# A minibinder against a rosid AMP-binding enzyme C-terminal domain

The target is an AMP-binding enzyme C-terminal domain-containing protein from rosids.

Target sequence: MQVPPAELEHLLHTNPEIDDVAVVPYPDEEAGQIPMAFVVRKPGSNITAAQVMEFVAEQVSPYKKIRRVSFINSIPKSPSGKILRRELVAYALSNGSSKL

Starting binder sequence: QRLGAGDEARFHVVVRADGRPDVFTVTVRGDRVVIDYARPPPGEEVEPDLAALPLLSAAQRERARRRAREFVYWIFDADELPDAYRQVDAAFAQ

Folding the sequences together gives this model.
Amino acid sequence: MQVPPAELEHLLHTNPEIDDVAVVPYPDEEAGQIPMAFVVRKPGSNITAAQVMEFVAEQVSPYKKIRRVSFINSIPKSPSGKILRRELVAYALSNGSSKL
Amino acid sequence: QRLGAGDEARFHVVVRADGRPDVFTVTVRGDRVVIDYARPPPGEEVEPDLAALPLLSAAQRERARRRAREFVYWIFDADELPDAYRQVDAAFAQ
């Protein structure tokens, strides 16, 4: 699987209900890993995980589909604005026991 | 020893890009490779555990190496990638 996270992040940023997003790998027995999205909703938005996944699924090939979504208040970033992707993936894989 | 058809090998590859360890738990079963990931707190000592690596066939080892590099590609910054790849490749060359 060769899915750069930036492609999916760019796509998700076009959704008017989404304020910010980061895409990380999540382990999968069959595919090895699948895309997972951390999503920050715009204020007042009620967009659901199913709606996020459907939005992407309509626009990408099946192996690029977002198959896991988590909603968070903000995407952790360095002072230069880089997504701290390793922190997010460690959090996702600890089932929430790792601190953001 | 060699893995039986339904058996799995599990081992830990450690990459140090920014002074903190990035720990990749690699599980191999047949032609499947699954990568789990953890980022221990700063200052925690973590050692690689590669004892299961010799159980892999050449094909399984190469597949596992490629999957680890793909995971690294996804999560490391571009300027960190050459060093992270070097460490992954060195671990699998054991």
């Amino acid at each position: 699987m060769q899915v750069p996270p930036a492609e999916l992040e760019h796509l998700l940023h076009t959704n008017p209900e989404i304020d910010d997003v980061a895409v990380v790998p999540y382990p999968d027995e069959e595919a090895g890993q699948i895309p997972m999205a951390f999503v920050v909703r715009k204020p007042g938005s009620n967009i659901t995980a199913a709606q996020v996944m459907e939005f992407v699924a309509e626009q990408v090939s099946p192996y690029k589909k977002i198959r896991r979504v988590s909603f968070i208040n903000s995407i952790p970033k360095s002072p230069s604005g880089k997504i701290l992707r390793r922190e997010l993936v460690a959090y996702a894989l600890s089932n929430g026991s790792s601190k953001l | 020893q060699r893995l039986g058809a339904g058996d799995e090998a599990r081992f830990h590859v450690v990459v140090r890009a920014d002074g903190r360890p990035d720990v990749f738990t690699v599980t191999v079963r047949g032609d499947r490779v699954v990568i789990d990931y953890a980022r221990p707190p700063p200052g925690e000592e973590v050692e690689p555990d590669l004892a299961a690596l010799p159980l892999l066939s050449a094909a399984q080892r190469e597949r596992a190496r490629r999957r680890a590099r793909e995971f690294v590609y996804w999560i490391f910054d571009a300027d960190e990638l050459p060093d992270a790849y070097r460490q992954v490749d060195a671990a699998f060359a054991q």

All structures and effects on binding here are computed, so they are plausible guesses rather than measurements.

## The sheet and helix facing target Arg86 and Pro25

Consider D22Y/L55V. Relative to the starting design, the first incumbent, predicted affinity is greatly lowered. Binder Asp22, on strand 2, forms a salt bridge with target Arg86, while binder Leu55 lies in a loop without steady target contact. The variant has no reliable bound position. Loss of the negative charge is the likelier cause, though the changes are not tested separately.

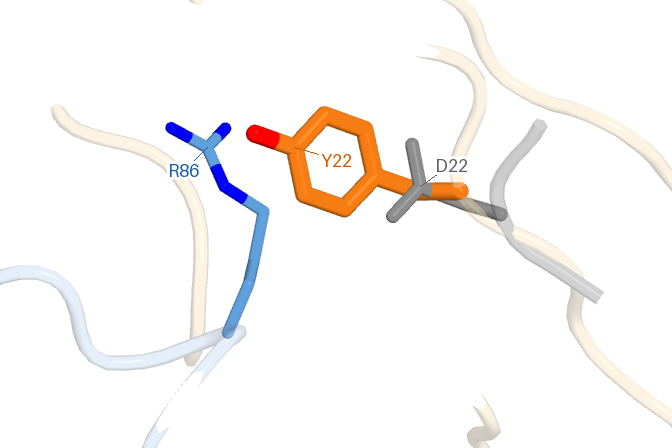
D22Y beside target Arg86, with the old side chain gray, the new one orange and the target's residues blue. Each close-up shows one of several predicted models, with close polar atoms joined by dashes; the text follows the consensus of the predictions, so the two can differ.

Y37I/R39H/F71Y yields a binder predicted to grip the target far less firmly than the incumbent. On binder strand 3, Tyr37 rests against target Arg86, Val89 and Ala90, and Arg39 pairs with target Glu87. Binder Phe71, on helix 1, covers target Pro25 and Val89. No convincing complex remains, perhaps because isoleucine lacks the broad ring and histidine is shorter than arginine and mostly neutral.

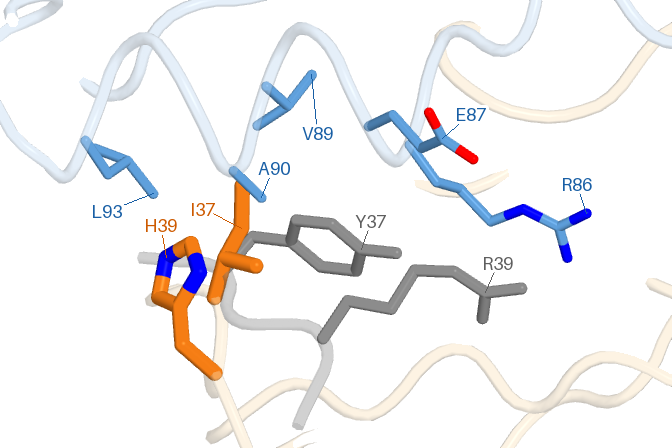
R39H and Y37I with target Arg86, Glu87, Val89, Ala90 and Leu93.

Seemingly, the R32K/F71P/D77Y variant's computed affinity is far lower than the incumbent's. Binder Arg32 only grazes target Glu29 and Glu30, as binder Asp77 does target Lys82. The variant cannot be placed with confidence, and proline is the chief suspect: it removes the ring lying on target Pro25 and probably distorts helix 1.

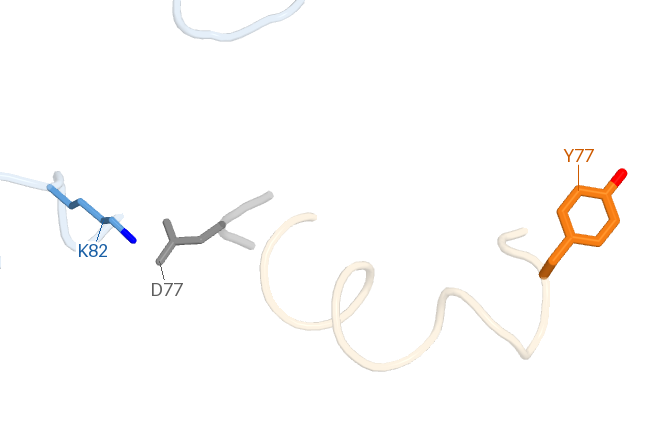
D77Y near target Lys82, with the variant laid onto the earlier design's pose.

A17S/F71I/F76I, within the binding region, is predicted to strongly disfavor binding. Binder Ala17 merely brushes target Arg86, whereas loop residue Phe76 of the binder lies against it. The variant finds no dependable pose. Isoleucine keeps positions 71 and 76 hydrophobic, so the flat shape and reach of one or both rings may be what is missing.

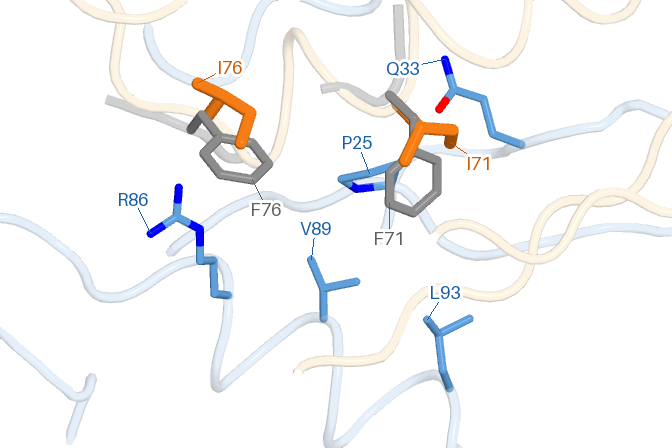
F71I and F76I with target Pro25, Gln33, Arg86, Val89 and Leu93.

## The target's acidic loop and N-terminal segment

Once V34F/I35E/R67K is in place, the binder is expected to bind much more loosely. In the incumbent, Val34 sits against target Glu29, Ile35 skims target Pro27, and Arg67 hydrogen-bonds to the backbone of target Ala31. No clear binding mode survives. A bulky ring could crowd this loop, a new glutamate could repel its acids, and lysine might miss the hydrogen bond.

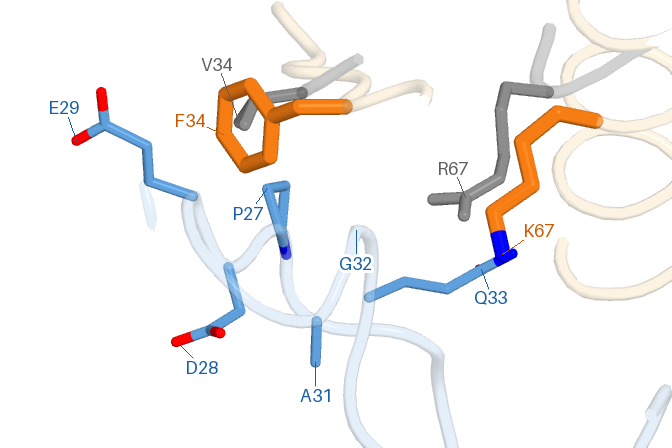
V34F and R67K with target Pro27, Asp28, Glu29, Ala31, Gly32 and Gln33.

Consider R20H/Y37E/W74M. Modelled affinity falls far below the incumbent's. Binder Trp74, on helix 1, nestles among target Val3, Pro5, Val24, Pro25 and Pro35 and hydrogen-bonds to the backbone of target Val23. Methionine offers neither the large ring nor its NH donor. The variant also gives up the Tyr37 ring and Arg20, a salt-bridge partner of target Glu87, so its lack of a settled pose has several possible causes.

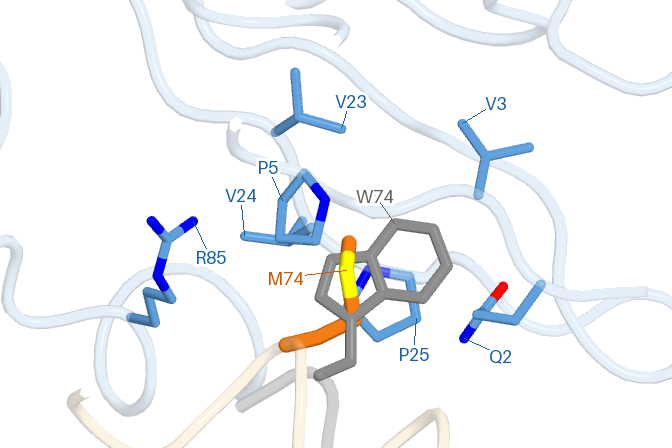
W74M with target Val3, Pro5, Val23, Val24 and Pro25.

E8R/Y73Q/F76Y yields a binder predicted to grip more firmly, and it becomes the incumbent. Binder loop residue Glu8 has no steady partner, but Arg8 forms a salt bridge with target Glu29. On helix 1, Tyr73 hardly reaches target Pro4, whereas Gln73 hydrogen-bonds to target Gln2. Tyr76 keeps a ring against target Arg86, although binder Arg39 stops packing there. The new polar contacts plausibly explain the gain, but neither is isolated.

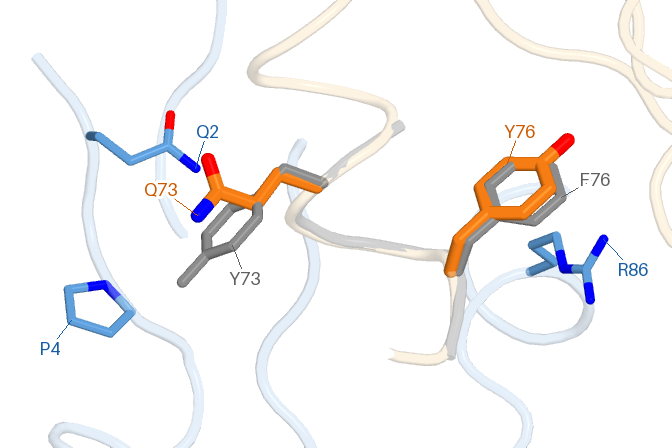
Y73Q and F76Y with target Gln2, Pro4 and Arg86.

The E70G/Q73T/E80G variant's predicted affinity appears far lower than the incumbent's. Binder Glu70 and Gln73 both engage target Gln2, and binder Glu80, on helix 2, forms a salt bridge with target Arg86. The variant's placement is uncertain. The glycines remove contacting side chains and may loosen both helices, while threonine may be too short to keep the hydrogen bond.

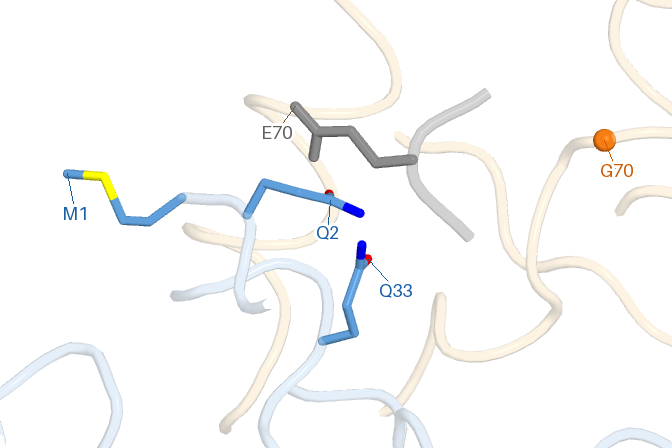
E70G near target Met1, Gln2 and Gln33, with the variant laid onto the earlier design's pose.

## The surface from target Gln33 to Arg86

D22N/L53A/F71W strongly disfavors binding in the prediction. Binder Trp71 keeps the contact of Phe71 with target Pro25 and adds target Pro27, Gln33 and Val89, and new hydrogen bonds appear elsewhere. Binder position 53 has no steady contact either way. Neutral Asn22, however, only grazes target Arg86, where Asp22 forms a salt bridge. That loss may outweigh the gains; added contacts alone do not ensure a better design.

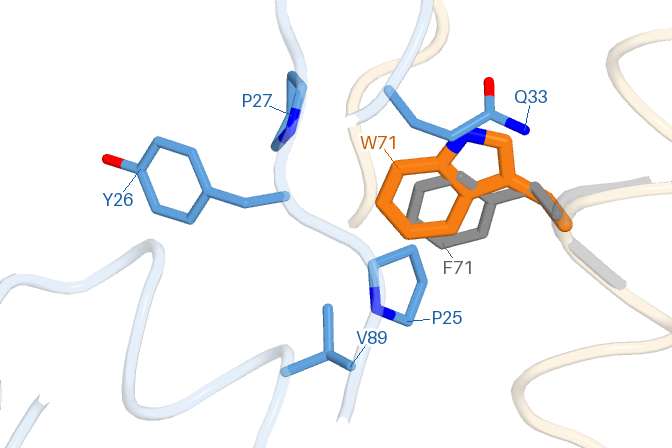
F71W with target Pro25, Tyr26, Pro27, Gln33 and Val89.

With R67M/E70L/Y76H in place, the binder is modelled as binding far more loosely. In the incumbent, Arg67 has only glancing contact with target Ala31, Gly32 and Gln33, Glu70 leans on target Gln2, and Tyr76 lies against target Arg86. No trustworthy complex emerges. Hydrophobic side chains may suit the polar rim poorly, and histidine offers the arginine a smaller face.

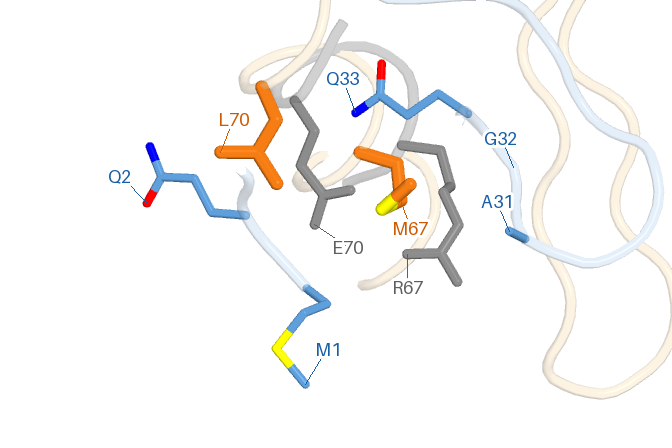
R67M and E70L with target Met1, Gln2, Ala31, Gly32 and Gln33.

Consider F71E/I75P. Relative to the incumbent, computed affinity is sharply lowered. Binder Phe71 and Ile75, a helical turn apart, both cover target Pro25, and Ile75 also meets target Arg86. The variant has no reliable pose, probably because glutamate brings charge to a nonpolar patch, proline disturbs the helix, or both.

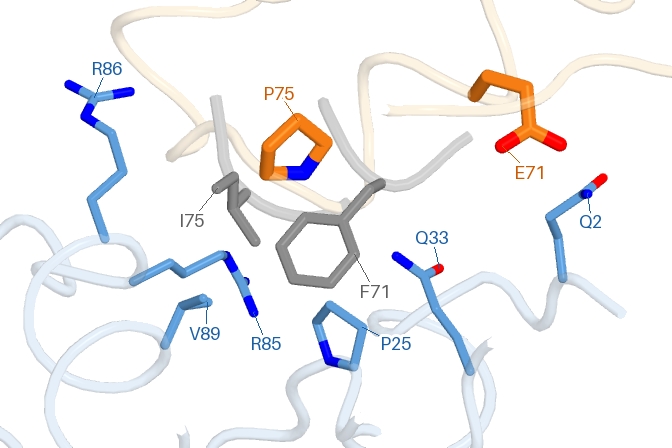
I75P and F71E with target Pro25, Gln33, Arg85, Arg86 and Val89.

D18L/V33W/R39K yields a binder expected to grip far less firmly. In the incumbent, Asp18 just brushes target Arg86, Val33 skims target Gly32, and Arg39 sits near the like charge of target Arg86. These marginal contacts do not explain why the variant lacks a convincing bound position.

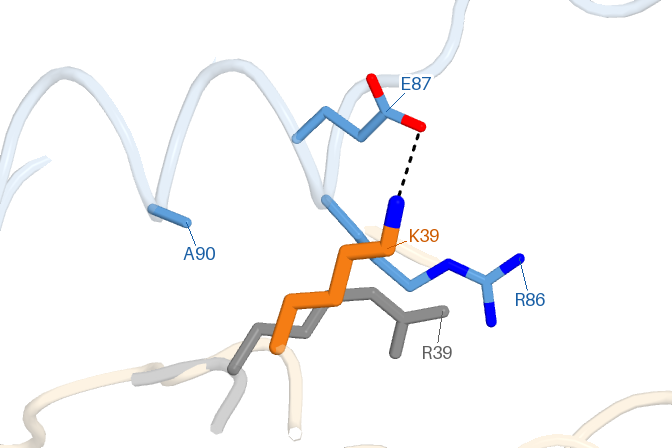
R39K with target Arg86, Glu87 and Ala90.

Seemingly, the D36W/F71Y variant's predicted affinity is higher, and it takes over as the incumbent. On binder strand 3, Asp36 scarcely reaches target Pro27 and Leu93, whereas Trp36 lies against both, a natural match for nonpolar surfaces. Binder Tyr71 keeps target Pro25 and adds target Gln33, which loses its packing with binder Trp74 but gains a hydrogen bond with the backbone of binder Ile35. Neither change can claim the credit alone. Since Tyr71 is tolerated here, the earlier Y37I/R39H/F71Y loss more likely stems from its strand changes.

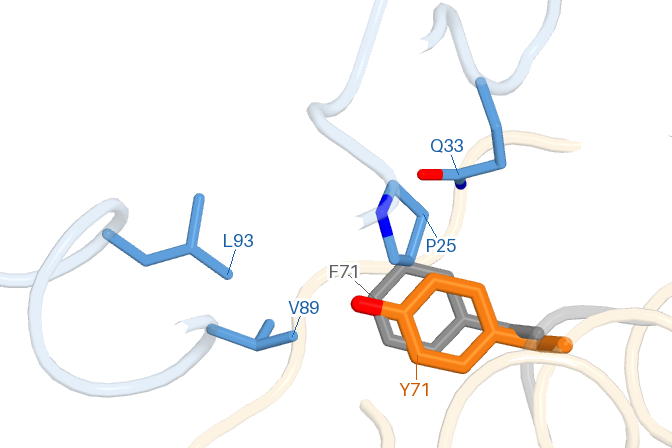
F71Y with target Pro25, Gln33, Val89 and Leu93.

D22N/E45R/P54A is computed to strongly disfavor binding. Binder Glu45 and Pro54 lie in loops without lasting target contact, so the only direct interaction removed is the salt bridge from binder Asp22 to target Arg86. The variant cannot be placed reliably. Asparagine matches aspartate in size, which points again to charge, although effects on the loops cannot be excluded.

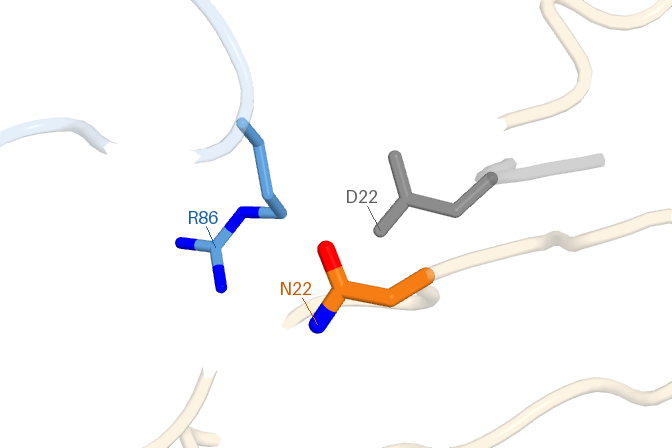
D22N beside target Arg86.

Once R16E/R32K/Y37F is introduced, the binder is predicted to bind more tightly, and all three changes carry forward. Binder Arg32 only grazes target Glu29, but Lys32 lies along target Glu30 and forms a salt bridge with it. Binder Phe37 retains target Arg86, Val89 and Ala90, suggesting that the tyrosine hydroxyl is dispensable. Position 16 makes no steady contact before or after. Elsewhere, binder Asp18 regains a salt bridge with target Arg86 and binder Glu70 settles against target Gln2, so the gain may have several sources.

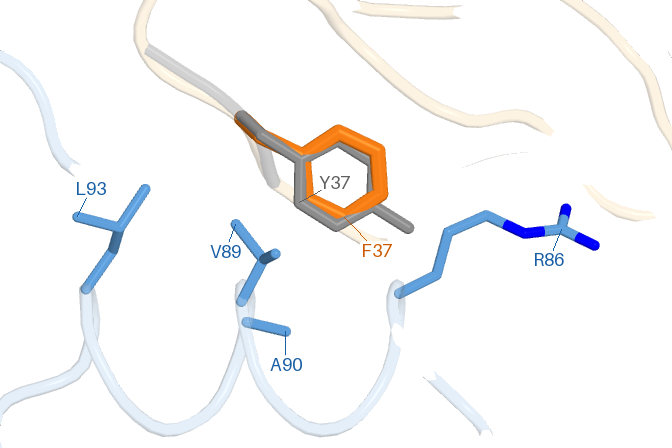
Y37F with target Arg86, Val89, Ala90 and Leu93.

Consider W36G/E70V/I75Y. Relative to the incumbent, predicted affinity is greatly lowered. Glycine strips away the binder ring covering target Pro27 and Leu93, valine replaces the glutamate beside target Gln2, and tyrosine may be too bulky for the place of binder Ile75 against target Pro25 and Arg86. Any of these could account for the absence of a clear binding mode.

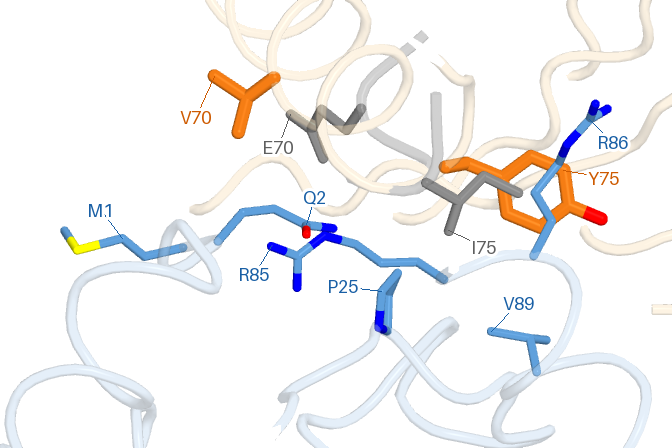
I75Y and E70V with target Met1, Gln2, Pro25, Arg85, Arg86 and Val89.

## The whole interface

The best design is the R16E/R32K/Y37F variant, which also carries E8R/Y73Q/F76Y and D36W/F71Y. It is predicted to bind far better than the starting design, through a confidently modelled interface.

Final binder sequence: QRLGAGDRARFHVVVEADGRPDVFTVTVRGDKVVIWFARPPPGEEVEPDLAALPLLSAAQRERARRRAREYVQWIYDADELPDAYRQVDAAFAQ

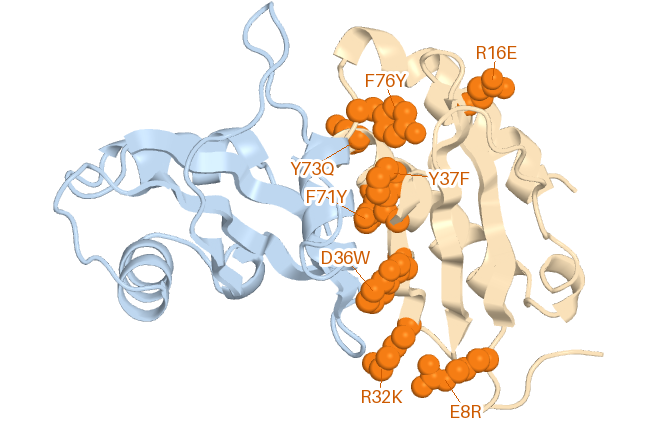
The final complex, with the target pale blue, the binder pale orange and the side chains that differ from the start as orange spheres.

The predictions favor an aromatic and hydrophobic core. Binder Trp74 fills the patch around target Val3, Pro5, Val24, Pro25 and Pro35, and binder Tyr71 and Ile75 also cover Pro25. From the binder's sheet, Trp36 meets target Pro27 and Leu93, and a phenylalanine or tyrosine at position 37 meets target Arg86, Val89 and Ala90.

Around that core, they favor complementary charges and polar partners. Target Arg86 is served by acids at binder positions 18, 22 and 80, with the strongest evidence for Asp22, and by phenylalanine or tyrosine at 76. Target Glu29 and Glu30 pair with binder Arg8 and Lys32, and target Gln2 with binder Glu70 and Gln73.

Because every variant combines changes, lessons about single positions remain inferences. With that caution, the predictions argue against neutralizing binder Asp22, replacing the core rings with smaller or charged side chains, and putting proline or glycine into the contacting helices.